The starting design is a nanobody modelled against a bacterial stress-response A/B barrel domain-containing protein. It lies across a helical face of the target, making contact through all three CDR loops and part of its framework.

Target sequence: MVRHVVMWRLKEDAGGKGRKEYAAMLAGELEGLGGLIPGILSIQAGVDHGCPGEGFDLVLVSDFPDWDALEAYQLHPEHERVRALVAGAAASRAVVDYQIS

Starting nanobody: QVQLQESGGGLVQAGGSLRLSCAAAGRTDNIYSMGWFRQAPGKEREFVGTMIWSDGSIYYADSVKGRFIISRDNAKNTVYLQMNSLKPEDTAVYYCAAFVYDRRSGRPTDYWGQGTQVTVSS

Predicted complex (target, then binder):
Amino acid sequence: MVRHVVMWRLKEDAGGKGRKEYAAMLAGELEGLGGLIPGILSIQAGVDHGCPGEGFDLVLVSDFPDWDALEAYQLHPEHERVRALVAGAAASRAVVDYQIS
Amino acid sequence: QVQLQESGGGLVQAGGSLRLSCAAAGRTDNIYSMGWFRQAPGKEREFVGTMIWSDGSIYYADSVKGRFIISRDNAKNTVYLQMNSLKPEDTAVYYCAAFVYDRRSGRPTDYWGQGTQVTVSS
Repeated sequence: MVRHVVMWRLKEDAGGKGRKEYAAMLAGELEGLGGLIPGILSIQAGVDHGCPGEGFDLVLVSDFPDWDALEAYQLHPEHERVRALVAGAAASRAVVDYQIS
Repeated sequence: QVQLQESGGGLVQAGGSLRLSCAAAGRTDNIYSMGWFRQAPGKEREFVGTMIWSDGSIYYADSVKGRFIISRDNAKNTVYLQMNSLKPEDTAVYYCAAFVYDRRSGRPTDYWGQGTQVTVSS
């Protein structure tokens, strides 16, 4: 089993909404991929609870059966749509992919 | 390592048409997809459509389906957006995006153009 963890720090004025509200909208888009892309074992996105500017704003935690499933997810057209929305809003991104079983 | 350049934006009256172009340069051999996004003032960046480069499969947002047509020129690494039946709501900066997947690293990378303005007057 493979775990895919991504964190983003959002731009200060991302979209026309406050940073936390925009992060919540993006979290909804990310979690929505669970219903659009086959082969995801679990997917959860979260908005940081802490004060803005002290850490990352948005996190994705997702599980896949193997590395091939993670690759297929990343190459899916629905993933491309959401990835680009998040990338356009992000000031920085950090990623860790690892095997958990 | 991939540079994208949009062109073809401008001012057009409602009901008119425009064709946008996006040329990719640099290390283009690993491009997985190329597509279009747009952002109106004070709004989130919105998906318009994308083409999977290997097989030509195309996906559109519902708001543009039937009016916008994505096409390509493989020889020039260029994707096009034909925008027909334009509405004032289509006014936005249009961005080209390319998704590059490098199997060696297992890490995807996205590249963005600088954007081209499309303004649709009523």

Residues are numbered sequentially along each chain, not by an antibody scheme. The nanobody's Y32, Y59, F99 and Y101 rest on the target's helical surface, while its R103, R107 and D110 form salt bridges with the target's E71, D97 and R83, respectively. All structures and outcomes here come from computer prediction, not from experiment. Each candidate carries substitutions in the nanobody and is compared with the incumbent, the best design so far.

The first candidate combines Y32→L, Y101→H and D110→R. In CDR1, Y32 lies against the target's L75 and hydrogen-bonds to its backbone. In CDR3, Y101 covers the target's E71, Q74 and L75, and D110 pairs with its R83. Computed binding goes down, and no reliable pose emerges. An arginine facing R83 could be repelled, but the substitutions cannot be judged separately.

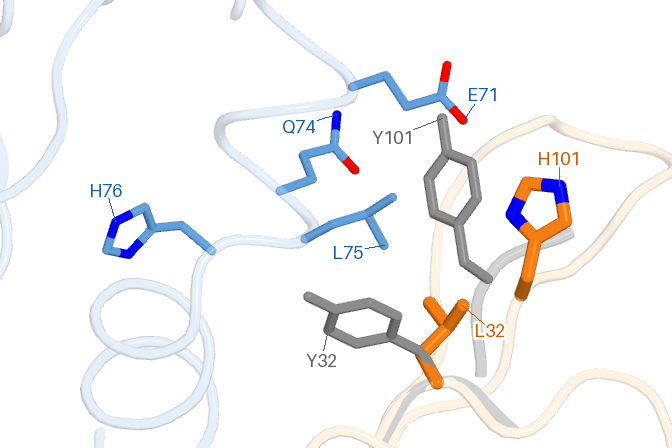
Y32→L and Y101→H overlaid on the incumbent's pose near target E71, Q74 and L75, with old side chains gray, new ones orange and target residues blue. Here and below, any dashes link polar atoms that lie close in one sampled model; a bond that most other predictions lack is treated as absent in the text.

Y101→E, on its own, replaces the ring covering the target's E71, Q74 and L75. Computed binding falls, and the nanobody's placement becomes uncertain. Glutamate probably offers L75 too little nonpolar surface while bringing like charge toward E71.

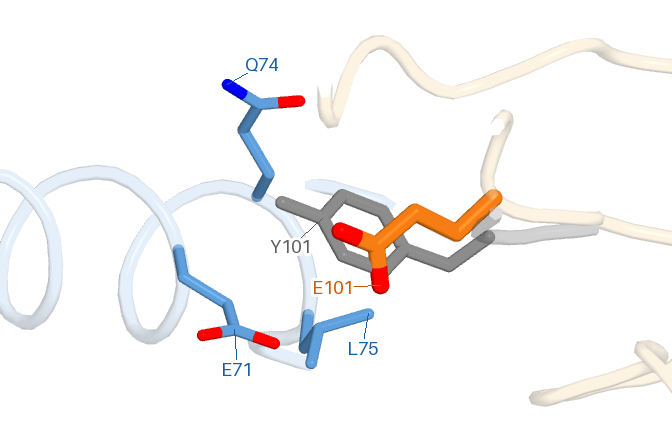
Y101→E overlaid on the incumbent's pose beside target E71, Q74 and L75.

G106→M adds a side chain where CDR3 only grazes the target's Q74. Computed binding holds about level. The methionine reaches the target's W67, but the pose shifts and the nanobody's Y32 loses its hydrogen bond, so gain and loss may cancel.

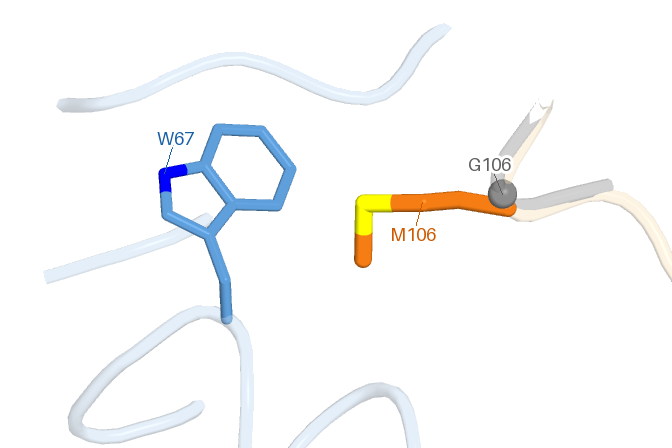
G106→M beside target W67.

D110→A removes the carboxylate paired with the target's R83. Down goes computed binding, with no dependable pose to inspect. The salt bridge plausibly helps to position CDR3 in this design.

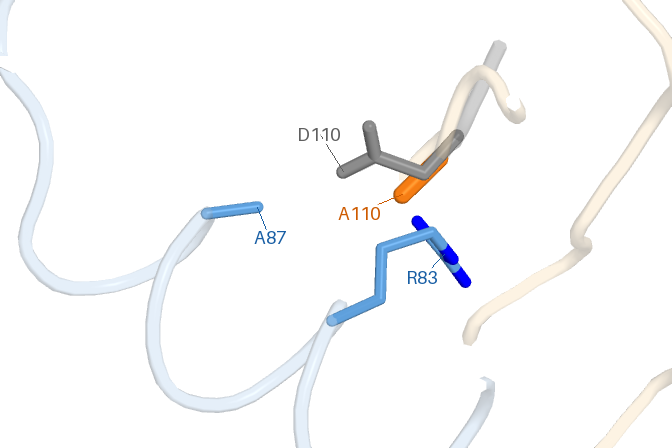
D110→A overlaid on the incumbent's pose near target R83 and A87.

Y32→F, Y59→K and R103→S arrive together, altering the residues that meet the target's L75, P77 and E71, respectively. Computed binding drops, and the pose is unresolved. Serine cannot keep the salt bridge to E71, though either of the other substitutions may contribute.

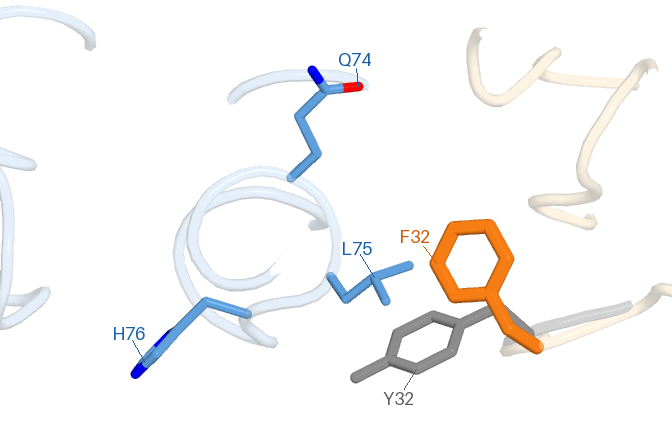
Y32→F overlaid on the incumbent's pose near target Q74, L75 and H76.

P108→S replaces a CDR3 proline that brushes the target's Q74. Computed binding scarcely moves. Serine only skims the target's Q74 and R93, apparently too short to engage either.

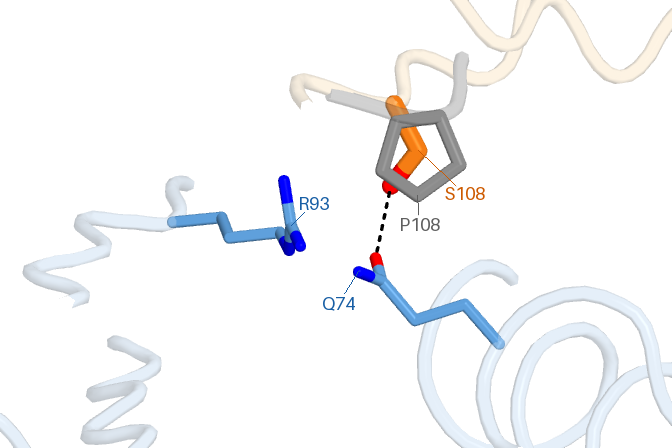
P108→S near target Q74 and R93.

Y101→K puts a positive charge in place of the ring lying on the target's E71, Q74 and L75. The result is lower computed binding and an uncertain pose. Although lysine could in principle pair with E71, both charges have now fared poorly here, suggesting that the ring's broad surface is what counts.

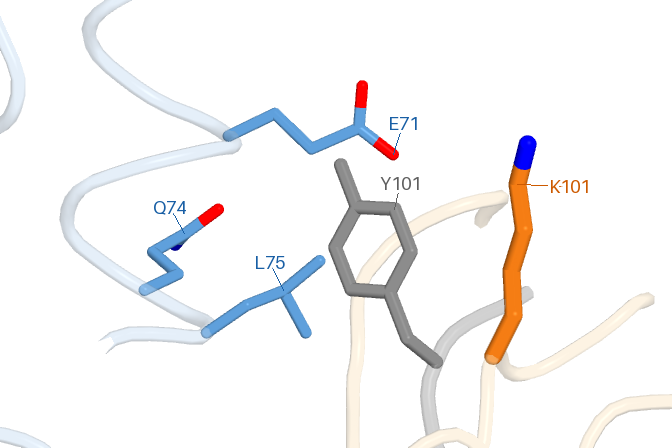
Y101→K beside target E71, Q74 and L75.

Y59→S shortens the CDR2 residue resting on the target's P77. Computed binding stays much the same. Serine makes no lasting contact, so the original packing appears dispensable.

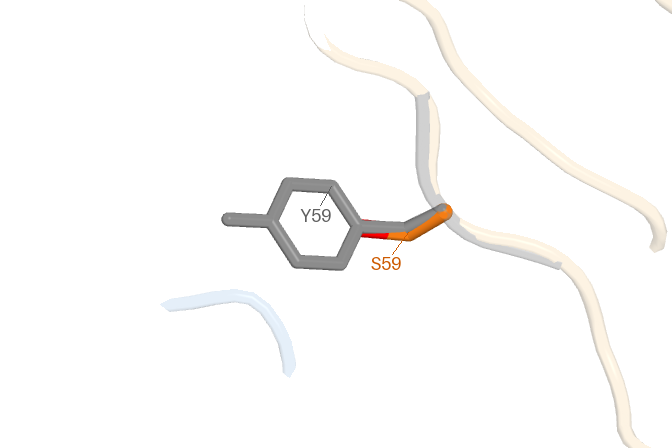
Y59→S, with the incumbent overlaid on the new pose and no target residue close enough to be drawn.

With Y101→R, a flat guanidinium group replaces the ring over the target's E71, Q74 and L75. Computed binding goes down, and the nanobody cannot be placed with confidence. A planar group on a flexible, charged side chain seems a poor stand-in for an aromatic ring.

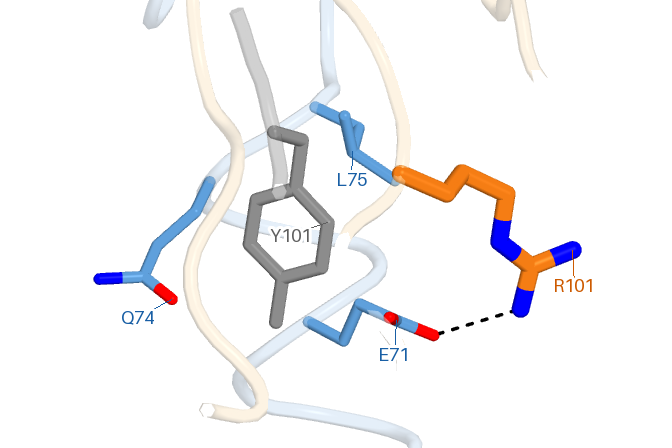
Y101→R beside target E71, Q74 and L75.

Y32→I exchanges the tyrosine that touches the target's L75 and hydrogen-bonds to its backbone. There is little change in computed binding. Isoleucine gives up the hydrogen bond yet still leans on L75, which suggests that nonpolar contact suffices.

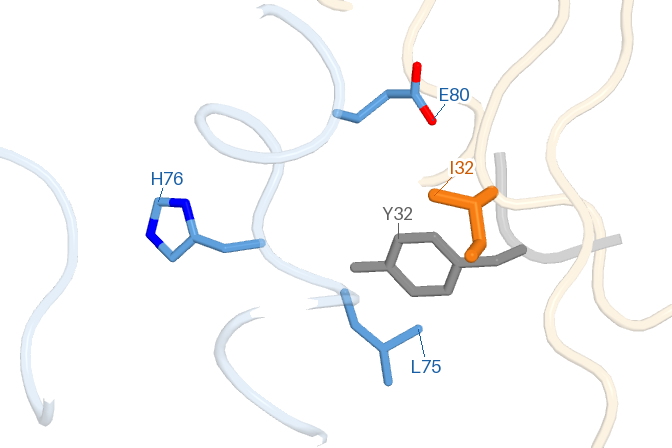
Y32→I near target L75, H76 and E80.

The next candidate joins R103→H, P108→L and D110→Y, changing the nanobody's salt-bridge partners for the target's E71 and R83, along with the proline near its Q74. Computed binding declines, leaving no trustworthy pose. Losing the charge pairs is a reasonable explanation, and the leucine's own effect is hidden.

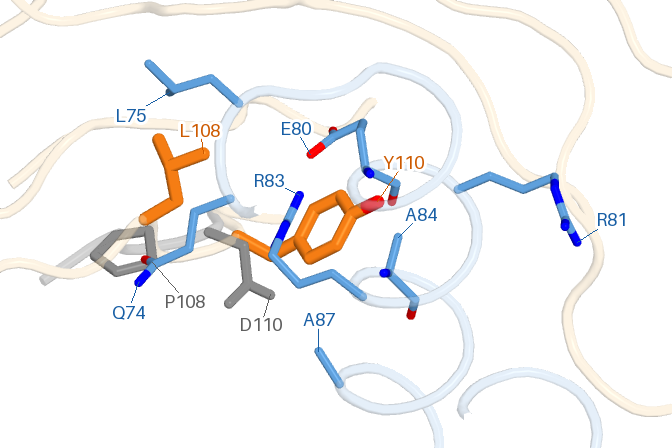
P108→L and D110→Y overlaid on the incumbent's pose near target Q74, R83 and A87.

Y101→Q, P108→N and D110→E alter the ring on the target's E71, Q74 and L75, the proline grazing Q74 and the aspartate paired with R83. Again computed binding goes down and the pose is in doubt. Position 110 keeps its charge, so the missing ring is a natural suspect, though it is not isolated here.

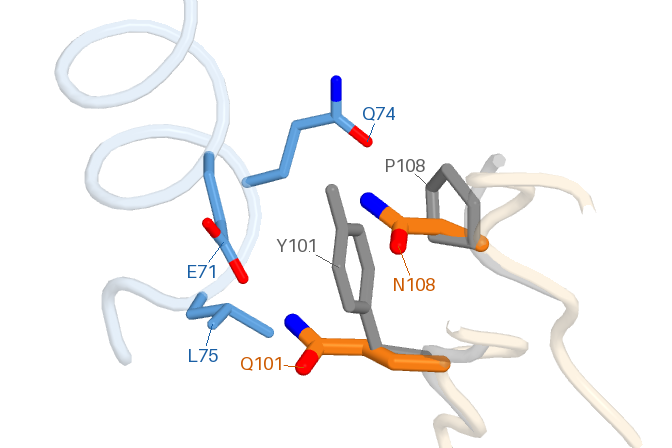
Y101→Q and P108→N overlaid on the incumbent's pose near target E71, Q74 and L75.

R103→K changes the basic group that bridges to the target's E71. Computed binding is essentially unchanged. Lysine lies against E71 without forming the salt bridge, so that precise pairing seems unnecessary, at least while a positive charge stays nearby.

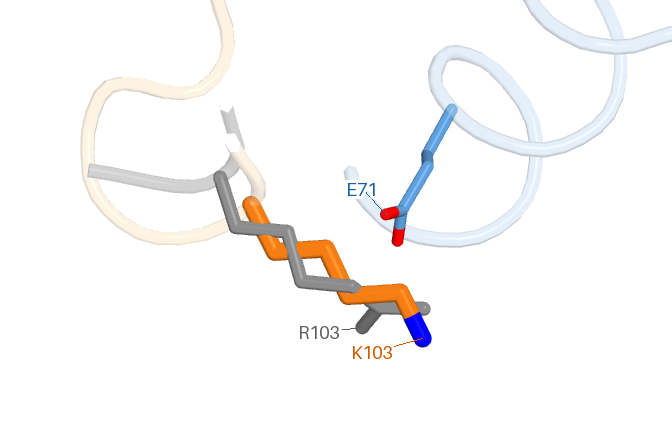
R103→K beside target E71.

V100→T, G106→R and P108→L change a valine with no persistent target contact and the two residues that graze the target's Q74. Computed binding goes up, and this candidate becomes the incumbent. T100 still has no steady partner, but R106 lies on the target's W67 and bridges to E71, while L108 meets its Q74 and R83. The pose shifts, costing the nanobody its Y32 hydrogen bond, F99's contact with target R83 and R107's with target V95. The longer side chains probably more than repay these losses, although no substitution can be credited alone.

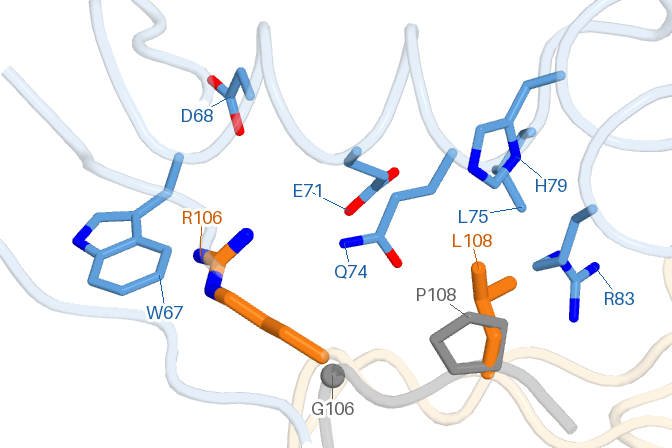
P108→L and G106→R among target W67, E71, Q74 and R83.

Y101→R is now made in this new background, where the tyrosine hydrogen-bonds to the target's E71 and rests on E71 and L75. Computed binding goes down steeply, with no convincing pose. The added CDR3 contacts apparently cannot make up for the ring.

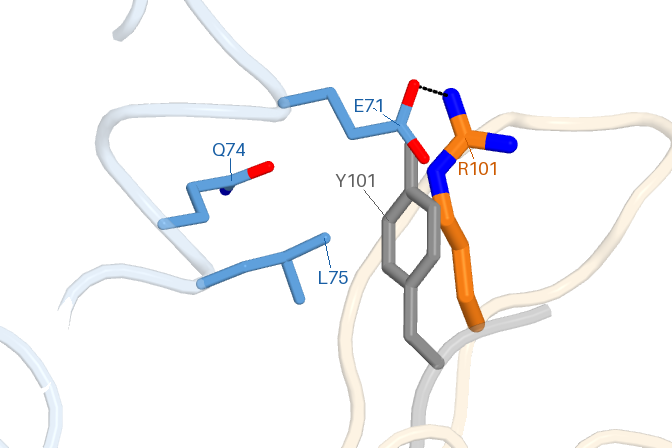
Y101→R, made in the new incumbent, beside target E71, Q74 and L75.

L108→F enlarges the side chain lying on the target's Q74 and R83. Computed binding rises sharply, making this the incumbent. Phenylalanine keeps those contacts, and its backbone hydrogen-bonds to R93 on a target strand. The pose shifts again: the nanobody's Y32 regains its hydrogen bond and touches target E80, and S33 bonds to target R83. Meanwhile its F47 leaves target R81, F99 leaves E80, and D110 loses the bridge to R83. The gain may reflect this reseating as much as the ring itself.

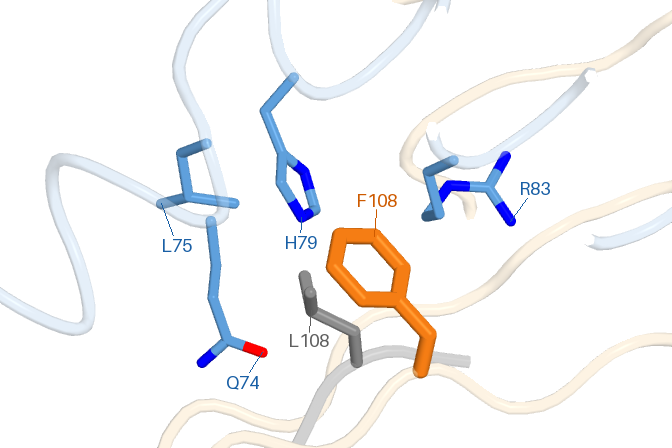
L108→F among target Q74, L75, H79 and R83.

F108→E puts a carboxylate in place of the ring that meets the target's Q74 and R83, at the position whose backbone bonds to R93. Computed binding goes up, and the candidate takes over as incumbent. E108 lies against R83 and forms salt bridges with both R83 and R93, which probably outweighs the like charge of the target's nearby E80. The nanobody's E44, D55 and F99 gain contacts with target K11, P77 and A84, respectively, while the bonds and packing just acquired by Y32 and S33 disappear.

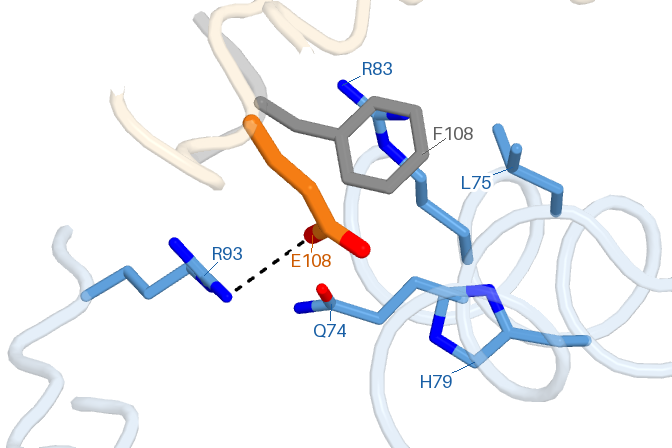
F108→E among target Q74, R83 and R93.

Y32→S, Y101→L and D110→Y replace the tyrosine on the target's L75, the tyrosine bonded to E71 and covering Q74 and L75, and the aspartate, which is again paired with R83. Computed binding falls a long way. S32 hardly reaches the target, L101 keeps Q74 and L75 but loses E71, and Y110 trades the salt bridge for contact with target A87. The nanobody's F99 also leaves target A84 and A87, and T100 loses a backbone hydrogen bond to R83. The damage is probably shared among several of these losses.

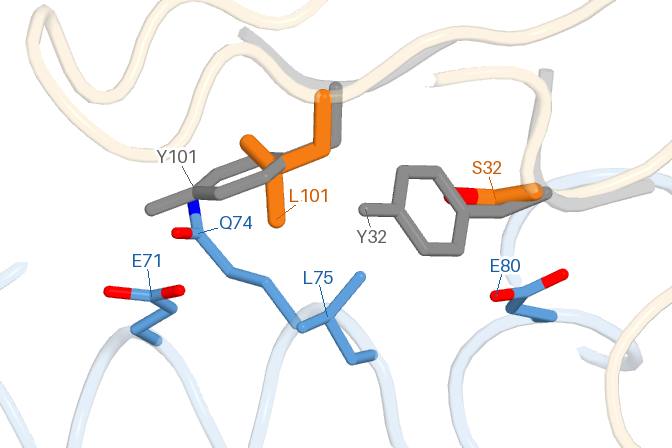
Y101→L and Y32→S near target E71, Q74, L75 and E80.

The best design overall therefore carries V100→T, G106→R and P108→E, the last reached by way of leucine and phenylalanine. Its computed binding is far above that of the start, and its interface is predicted with confidence.

Final nanobody: QVQLQESGGGLVQAGGSLRLSCAAAGRTDNIYSMGWFRQAPGKEREFVGTMIWSDGSIYYADSVKGRFIISRDNAKNTVYLQMNSLKPEDTAVYYCAAFTYDRRSRRETDYWGQGTQVTVSS

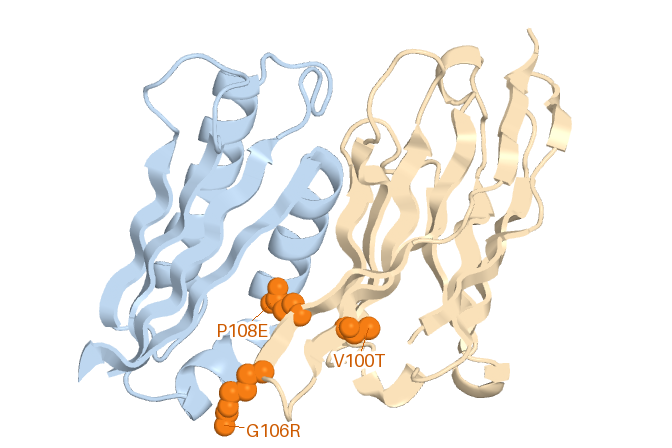
The final complex, with the target pale blue, the nanobody pale orange and side chains that differ from the start as orange spheres.

For this target, the predictions favor a CDR3 that surrounds a well-packed tyrosine with complementary charges. Y101 should stay on the target's E71, Q74 and L75, since every candidate replacing it lowers computed binding. Position 108 does best as glutamate, reaching the target's R83 and R93, although phenylalanine also serves well. Aspartate is preferred at 110, facing R83, even though its bridge is absent from one high-ranking pose. On the acidic side, the favored design points R103 and R106 at the target's E71 and R107 at D97; lysine at 103 is tolerated in the starting design, and the benefit of R106 is seen only alongside other substitutions.

Around this core, the nanobody's F37, F47 and F99 cover the target's nonpolar surface near A84, though their importance is untested. In the starting design, position 32 accepts isoleucine against the target's L75, and position 59 can shrink to serine. The predictions argue most clearly against putting a charged side chain at 101 or stripping the carboxylate from 110.